# Side-chain edits in a minibinder against an oxidative N-demethylase

The target is the FAD-binding FR-type domain of the heme-dependent oxidative N-demethylase beta subunit from Ectopseudomonas mendocina.

Target sequence: STLLDVRVAAIRELTPVIREYSFEALASTLPGFSAGSHVQLHLPNGRRNAYSLLSDPADTRQYRIAVRQQDASRGGSRYLHQHLKVGDRLRLSPPANLFPLH

Starting minibinder, 74 residues: MEDELGIYKSGGARLEAYKGRAWLVVVDPHSPDGQEKIYPVDRADYEELRKLSSVAAIKRLIRRLARRLRPYLQ

In silico complex, binder last:
Amino acid sequence: STLLDVRVAAIRELTPVIREYSFEALASTLPGFSAGSHVQLHLPNGRRNAYSLLSDPADTRQYRIAVRQQDASRGGSRYLHQHLKVGDRLRLSPPANLFPLH
Amino acid sequence: MEDELGIYKSGGARLEAYKGRAWLVVVDPHSPDGQEKIYPVDRADYEELRKLSSVAAIKRLIRRLARRLRPYLQ
Repeated sequence: STLLDVRVAAIRELTPVIREYSFEALASTLPGFSAGSHVQLHLPNGRRNAYSLLSDPADTRQYRIAVRQQDASRGGSRYLHQHLKVGDRLRLSPPANLFPLH
Repeated sequence: MEDELGIYKSGGARLEAYKGRAWLVVVDPHSPDGQEKIYPVDRADYEELRKLSSVAAIKRLIRRLARRLRPYLQ
């Protein structure tokens, strides 16, 4: 499959327990998507976590996701909150949407 | 209003209001990581939330919003 190479461009607090992560493409523009789509993050610990896209579907330069810290999470959400910083690189599966919002 | 976090829950969903915006947070019970999916609440629904004065009315709003997302959780 074709994975997207991205870099963390920004991290922003949406609430005290929710962060927005902005990703920008390293080599090419990012595919468009429909409302309600999600992407899978391919994390260095080998896990693949899906997060809903918050960005404008027409924006091909960046994706934005929201991640809520969960005390019981051992995987991707805790990894993001503890280790992922602006400038870090990772790979994403392209957007998917099983039930588009209209 | 103020930079306070308001959290309201109904079923497997919660609505988190903060700094003039609201977020619908839903848990996929079958997710191996317990991941929560987060969706922005649109302006019309946020304005409705701001006018509600009872917990029961807020919980009904949460259930209505979460119903639109239920297919994504299965």

The site lies mostly on the target's strands and their adjoining loops. Leu14, Thr15, Pro16, Val17 and Ile18 form a largely nonpolar stretch, with Ala66 and Val67 nearby. The segment from Arg47 to Ser52 offers backbone and side-chain groups for hydrogen bonding, while Arg68 and Gln70 add further polar surface.

All the structures and changes in binding described here come from computation, not from measurement. Each variant is made from, and compared with, the best design so far, called the reference. Edits are always in the binder. The first reference is the starting design, which cannot be placed reliably on the target.

Variant 1. Isoleucine 38 to valine, in the binder's fourth strand, makes predicted binding stronger. The binder now takes a defined position, with Val38 against target Ile18 and Ala66. Both side chains are branched and suit a strand, but valine is one carbon smaller, which suggests that space here is limited. This variant becomes the reference.

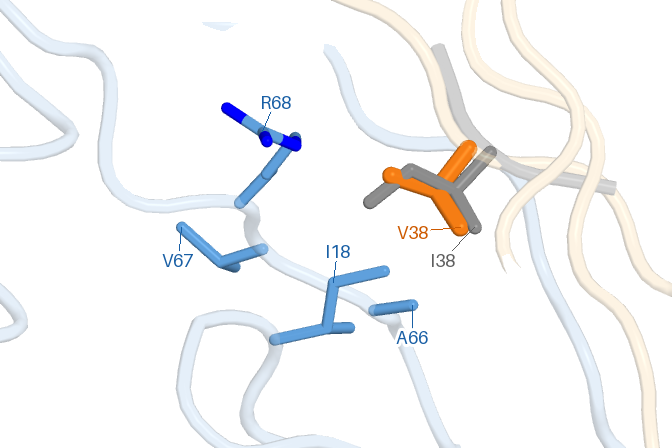
Isoleucine 38 to valine beside target Ile18, Ala66, Val67 and Arg68, with the old side chain in gray, the new one in orange and target residues in blue. The close-ups each come from a single predicted structure, whose polar contacts are dashed; the description keeps to bonds found in a majority of the models.

Variant 2. Glutamate 36 to histidine, in the same strand, leaves computed binding about level. Glutamate forms a salt bridge with target Arg68 and rests against Gln70. Histidine gives up the bridge but hydrogen bonds to Gln70, so one polar contact may compensate for another. Binder Tyr72 also loses hydrogen bonds to the target backbone. Glu36 stays.

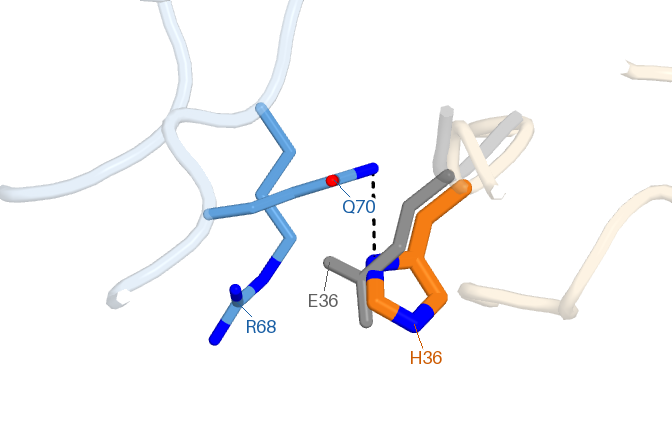
Glutamate 36 to histidine, with target Arg68 and Gln70.

Variant 3. With tyrosine 18 to serine, in the second strand, predicted binding is far weaker. The tyrosine lies across target Leu14, Thr15 and Pro16, whereas the serine variant has no dependable placement. Serine keeps a hydroxyl but is probably too small to cover this patch. The reference keeps Tyr18.

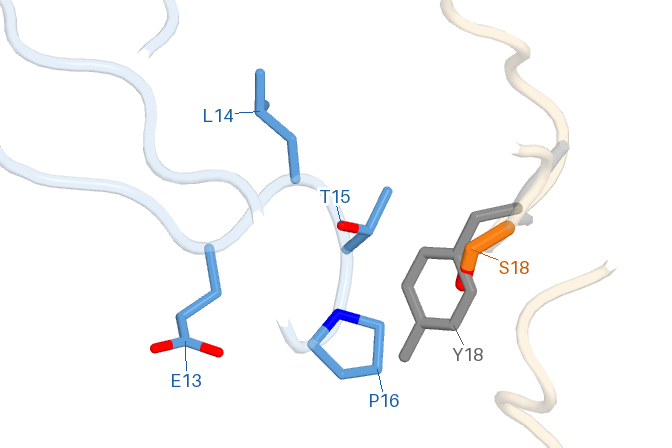
Tyrosine 18 to serine, with target Glu13, Leu14, Thr15 and Pro16.

Variant 4. Arginine 68 to alanine, in the binder's second helix, makes little difference to predicted binding. The arginine only grazes target Leu101, and alanine makes no lasting contact. Hydrogen bonds from binder Asp33 to target Asn49 and from binder Tyr72 to the backbone of target Pro100 and Leu101 also disappear, suggesting that they contribute little. The edit is not kept.

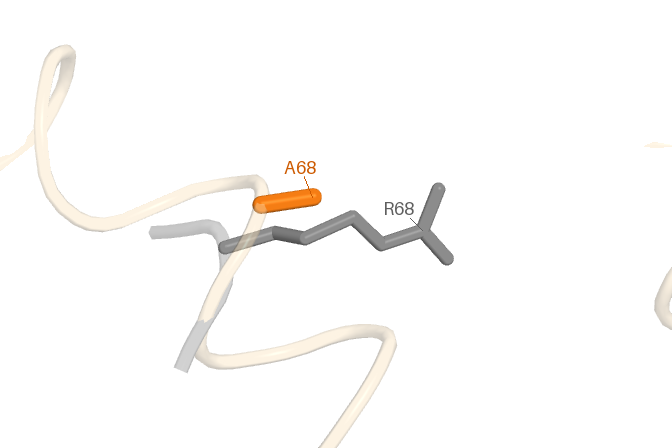
Binder arginine 68 to alanine, with no target residue near enough to draw.

Variant 5. Two loop edits, leucine 5 to isoleucine and glutamine 74 to valine, bring computed binding down. Leu5 touches target Thr15 and Pro16, while Ile5 meets Pro16 and Val17. Position 74 has no stable contact in either form. The binder shifts, gaining a hydrogen bond from its Tyr18 to target Glu13 but losing contacts with target Asn49, Tyr51 and Phe99. Neither edit can be blamed alone, and both are dropped.

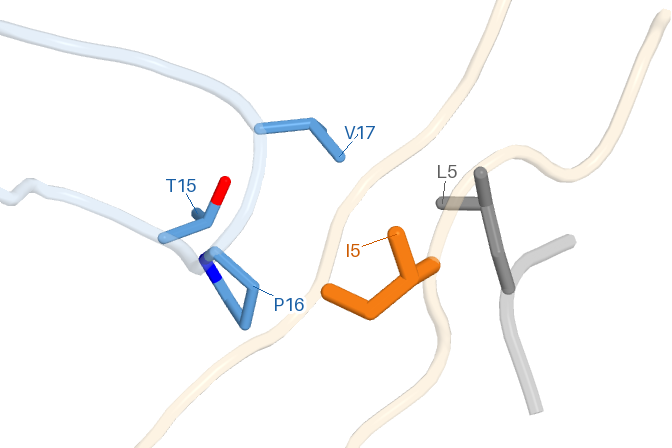
Leucine 5 to isoleucine near target Thr15, Pro16 and Val17, with the old binder laid onto the new pose.

Variant 6. Tyrosine 18 to lysine is paired with valine 38 to alanine, and computed binding falls steeply. No reliable complex remains. Lysine lacks the flat ring that covers target Leu14 through Pro16, and alanine may be too short to fill the space at target Ile18 and Ala66. Either loss could matter, and the reference is unchanged.

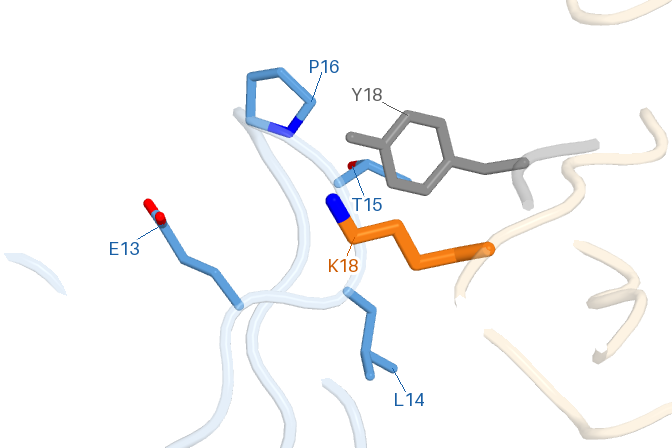
Tyrosine 18 to lysine, with target Glu13, Leu14, Thr15 and Pro16.

Variant 7. After glutamine 74 to arginine, at the binder's C-terminus, predicted binding is about the same. Glutamine has no regular partner, and arginine merely brushes target Phe99, probably too lightly to help. Binder Asp33 again loses its hydrogen bond to target Asn49 without evident cost. Gln74 stays.

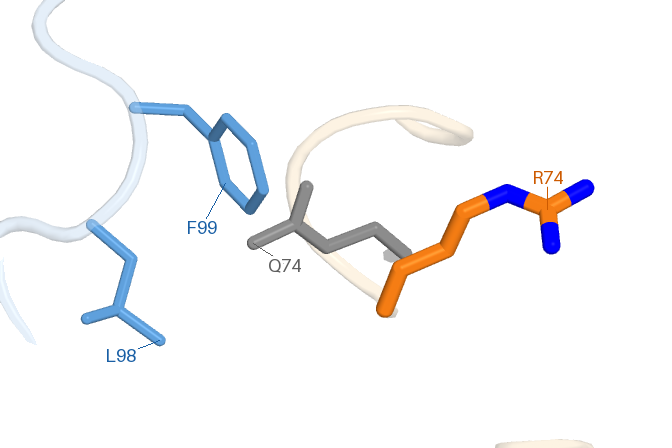
Glutamine 74 to arginine, with target Leu98 and Phe99.

Variant 8. Tyrosine 72 to phenylalanine, in the second helix, leaves computed binding essentially unchanged. Tyrosine lies against target Phe99, Pro100 and Leu101 and hydrogen bonds to their backbone. Phenylalanine, which lacks the hydroxyl, settles on target Gly36 instead. The hydroxyl therefore looks dispensable, but with no gain the reference keeps Tyr72.

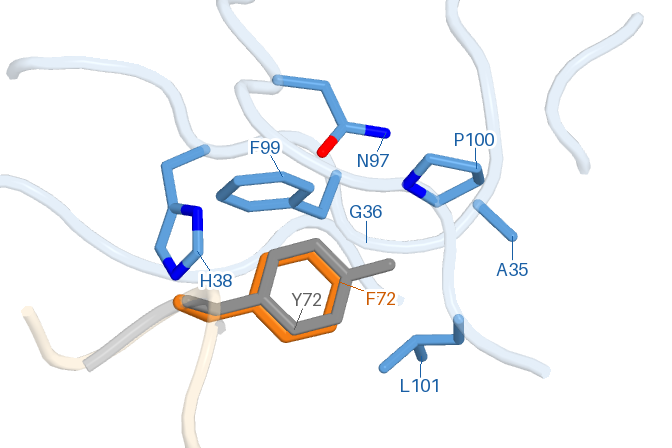
Tyrosine 72 to phenylalanine, with target residues including Gly36, Phe99, Pro100 and Leu101.

Variant 9. Changing tryptophan 23 to methionine, in the third strand, greatly weakens predicted binding. Tryptophan spans target Leu14, Ile18 and Leu54, and with methionine the binder's position becomes uncertain. Methionine is also hydrophobic, so the breadth and rigidity of the ring system probably matter. Trp23 is retained.

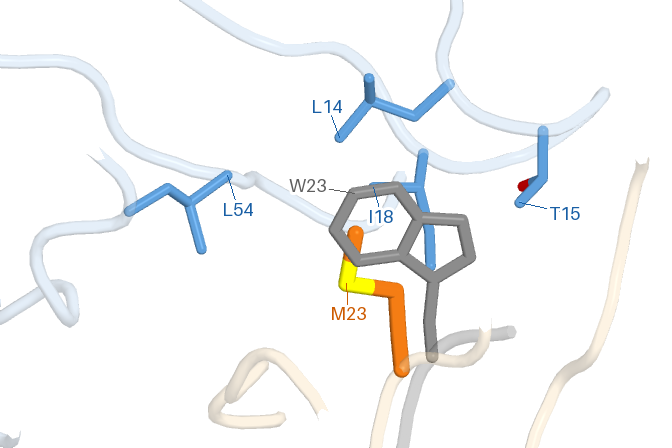
Tryptophan 23 to methionine, with target Leu14, Thr15, Ile18 and Leu54.

Variant 10. With aspartate 33 to leucine, in a binder loop, computed binding goes down. Aspartate hydrogen bonds to target Asn49, which a leucine side chain cannot do, and the variant has no well-defined pose. Yet variants 4 and 7 lose that bond harmlessly, so the contact alone does not explain the result. Asp33 stays.

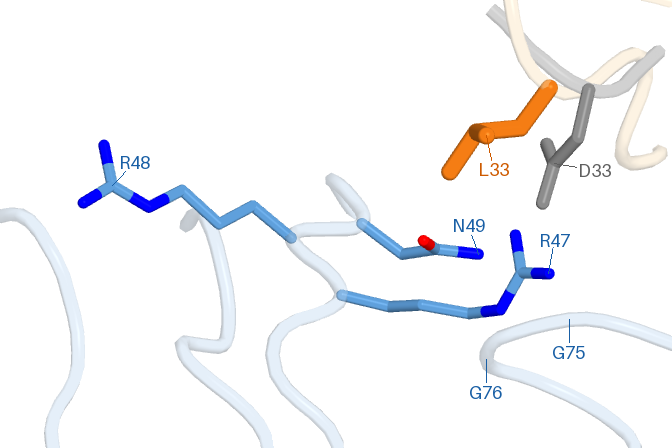
Aspartate 33 to leucine near target Arg47, Arg48 and Asn49, with the variant laid onto the earlier design's pose.

Variant 11. Tyrosine 72 to threonine makes predicted binding much weaker. The ring that meets target Phe99, Pro100 and Leu101 is gone, and the binder can no longer be placed with confidence. Since phenylalanine is tolerated, the likely requirement is aromatic bulk. Threonine's branching next to the backbone may also suit the helix poorly. The edit is discarded.

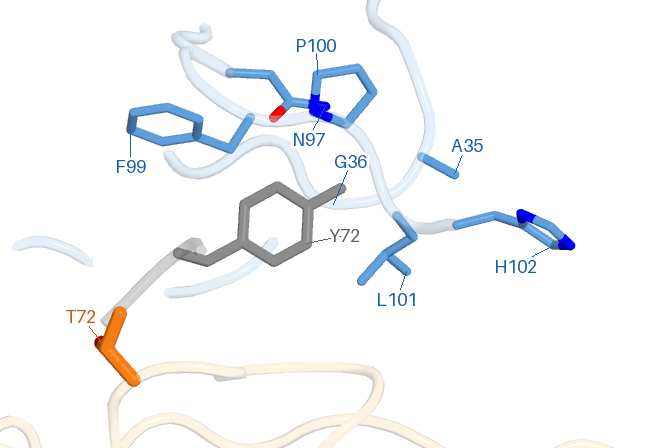
Tyrosine 72 to threonine near target Gly36, Phe99, Pro100 and Leu101, with the variant laid onto the earlier design's pose.

Variant 12. Glutamate 16 to valine, in the second strand, comes with glutamine 35 to asparagine, in a loop, and computed binding goes up. Position 16 exchanges a salt bridge with target Arg68 for packing against Thr15, Val17 and Ile18, a surface suited to valine. Asn35 keeps glutamine's contact with target Tyr51 and its hydrogen bond to the Ala50 backbone, while adding contact with Asn49 and a hydrogen bond to Ser77. Elsewhere, binder Trp23 and Val38 gain contacts with target Thr15 and Val67 respectively, and binder Leu5, Asp33 and Glu36 give up others. The benefit could come from either edit, and both pass into the new reference.

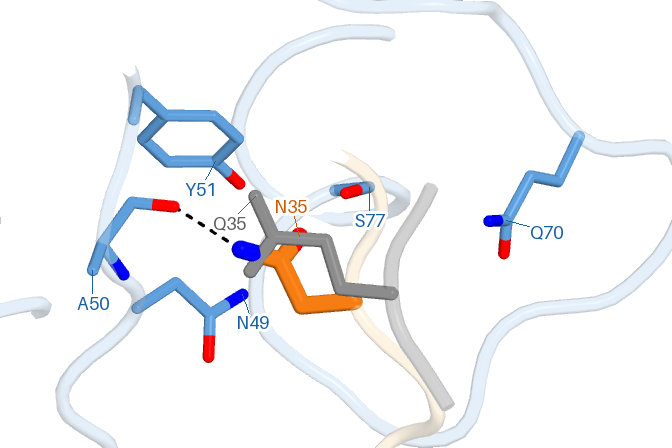
Glutamine 35 to asparagine, with target Asn49, Ala50, Tyr51, Gln70 and Ser77.

Variant 13. Glutamine 74 to isoleucine sends computed binding sharply down. In this reference Gln74 lightly touches target Leu98 and Phe99, while isoleucine finds no lasting partner. The binder moves: its Leu69 meets target Ala35, its Val16 leaves target Thr15, and its Asp33 loses a salt bridge that the reference makes with target Arg47. The faint contacts at position 74 do not explain so large a drop, though the displacement may. Gln74 is kept.

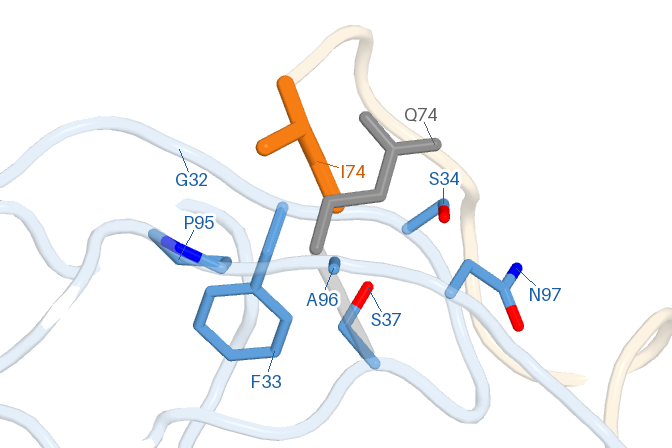
Glutamine 74 to isoleucine near target Phe33, Ser34, Pro95 and Asn97, with the old binder laid onto the new pose.

Variant 14. With lysine 37 to histidine, in the fourth strand, predicted binding is stronger. Lysine rests on target His38 and Ala50. Histidine lies along target Ala50, Tyr51 and Ser52 and hydrogen bonds to both the backbone and side chain of Ser52, so a compact polar ring seems to suit this strand. Binder Gly34 takes over from Glu36 in hydrogen bonding to target Gln70. Binder Arg21 also approaches target Arg12, a potentially repulsive pairing. His37 is carried forward.

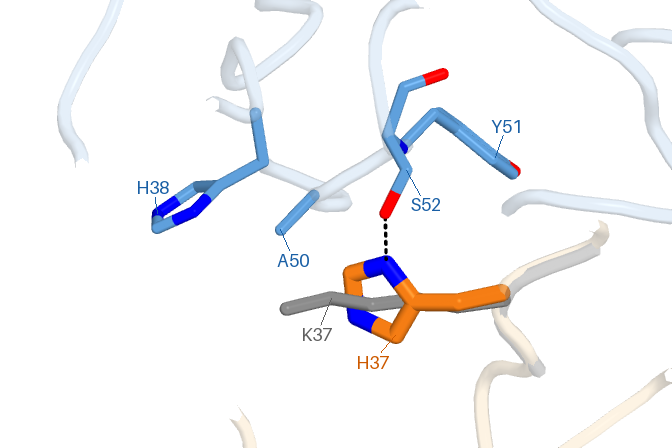
Lysine 37 to histidine, with target His38, Ala50, Tyr51 and Ser52.

Variant 15. Leucine 5 to phenylalanine weakens predicted binding. Both side chains touch target Pro16, but the pose changes, separating binder Arg14, Val16 and Tyr72 from target Arg68, Thr15 and Gly36 respectively. The larger ring finds no new partner and may be accommodated at the expense of packing elsewhere. Leu5 stays.

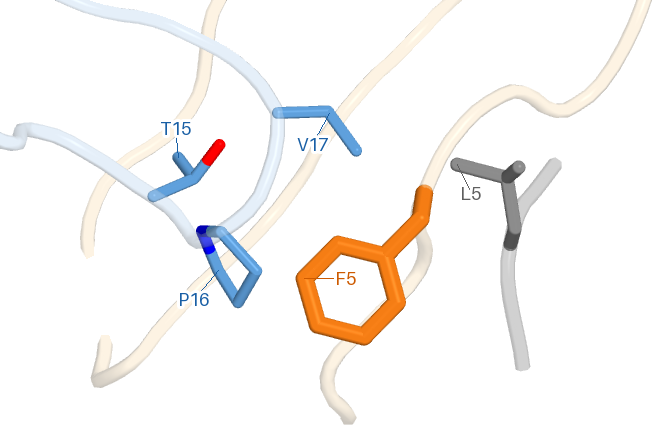
Leucine 5 to phenylalanine near target Thr15, Pro16 and Val17, with the old binder laid onto the new pose.

Variant 16. Leucine 69 to methionine, in the second helix, lowers computed binding. Leucine has no persistent target contact, whereas methionine reaches target Ala35 and Pro57. The binder shifts and its helix gains further contacts, but its Val16 leaves target Thr15 and its Tyr72 leaves target Gly36. The added contacts apparently do not repay the disturbance, and the edit is dropped.

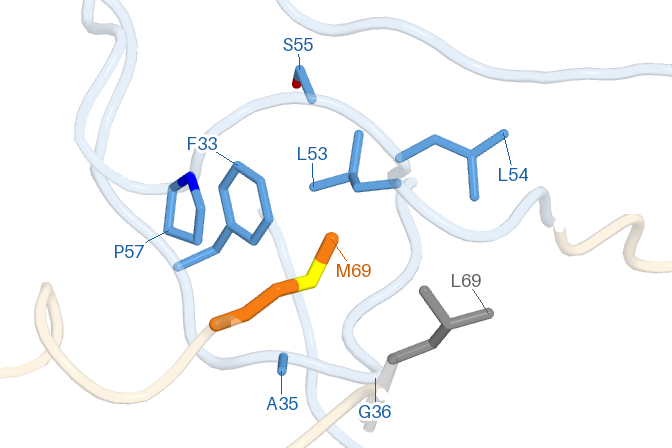
Leucine 69 to methionine near target Ala35, Gly36, Leu54 and Pro57, with the old binder laid onto the new pose.

Variant 17. Tryptophan 23 to phenylalanine, together with tyrosine 39 to phenylalanine in the fourth strand, gives weaker predicted binding. Phe23 still meets target Leu14, Thr15 and Ile18, though with a smaller ring. Phe39 stays against target Ser52 but loses tyrosine's hydrogen bond to it and the contact with Leu54. Binder Leu5, Arg14 and Val16 also lose packing, while Glu36 and Val38 gain contacts. The smaller ring, the missing hydroxyl or both may be responsible. Neither edit is kept.

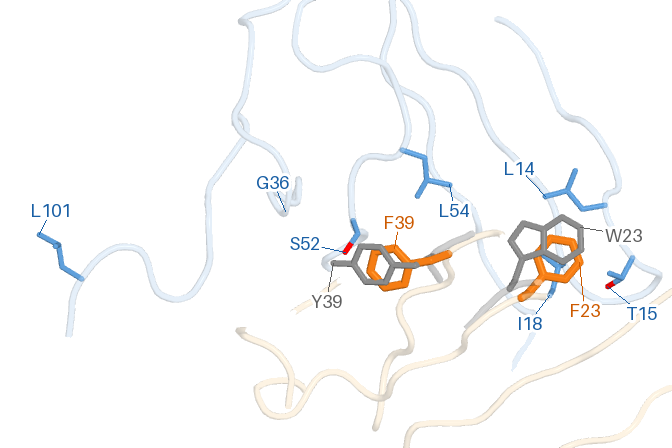
Tryptophan 23 to phenylalanine and tyrosine 39 to phenylalanine, with target residues including Leu14, Thr15, Ile18, Ser52 and Leu54.

Variant 18. Tyrosine 39 to asparagine raises computed binding. Asparagine gives up the ring's packing against target Ser52 and Leu54 but preserves a hydrogen bond to Ser52, and binder His37 gains contact with target His38. This suggests that the polar group matters more than bulk at position 39, a reading consistent with variant 17. This variant becomes the reference.

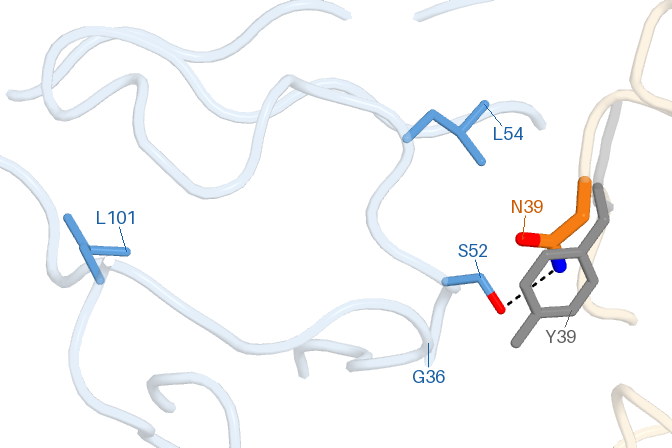
Tyrosine 39 to asparagine, with target Gly36, Ser52, Leu54 and Leu101.

Variant 19. Aspartate 33 to leucine, now made in the current reference, leaves predicted binding about where it is. Aspartate forms a salt bridge with target Arg47, while leucine only skims target Arg47 and Arg74. The same edit is costly in variant 10, so the edits adopted since may have made the interface less dependent on this residue. Asp33 stays.

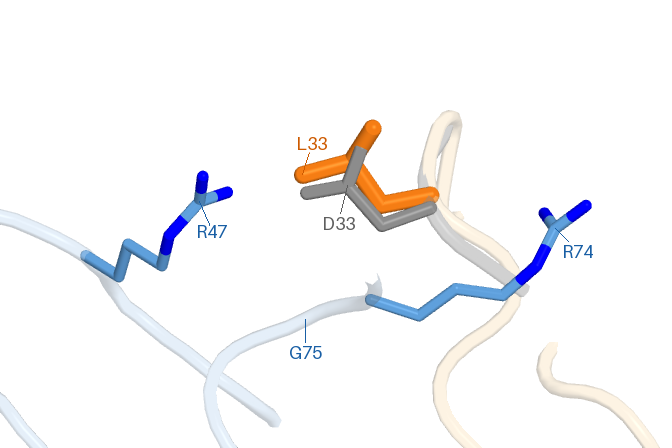
Aspartate 33 to leucine, with target Arg47, Arg74 and Gly75.

The best design overall is variant 18, with a confidently modelled interface and far stronger predicted binding than the start. It carries glutamate 16 to valine, glutamine 35 to asparagine, lysine 37 to histidine, isoleucine 38 to valine and tyrosine 39 to asparagine.

Final sequence: MEDELGIYKSGGARLVAYKGRAWLVVVDPHSPDGNEHVNPVDRADYEELRKLSSVAAIKRLIRRLARRLRPYLQ

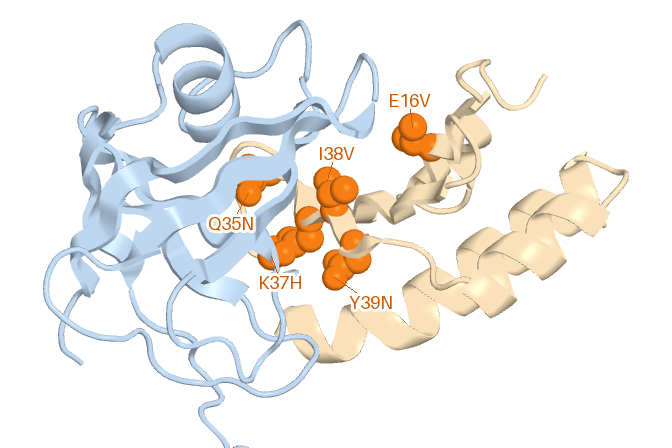
The whole final complex, with the target in pale blue, the binder in pale orange and the side chains that differ from the start as orange spheres.

Against this target, the predictions favor nonpolar cover for the stretch from Leu14 to Ile18. The binder supplies it with broad aromatic rings at Tyr18 and Trp23, along with Val16. At binder position 38, facing target Ile18, Ala66 and Val67, they prefer valine to the larger isoleucine.

Along target Asn49 to Ser52, they favor compact side chains that form hydrogen bonds: binder His37, Asn39 and Asn35, although Asn35 is tested only together with Val16. Binder position 72 appears to need an aromatic ring, with or without a hydroxyl. The salt bridges from binder Asp33 and Glu36 look replaceable in the designs where they are tested.

The predictions argue against removing the rings at binder positions 18, 23 and 72. They also disfavor phenylalanine at 5, methionine at 69 and isoleucine at 74, hydrophobic side chains at the edge of the interface that each shift the binder's modelled position on the target.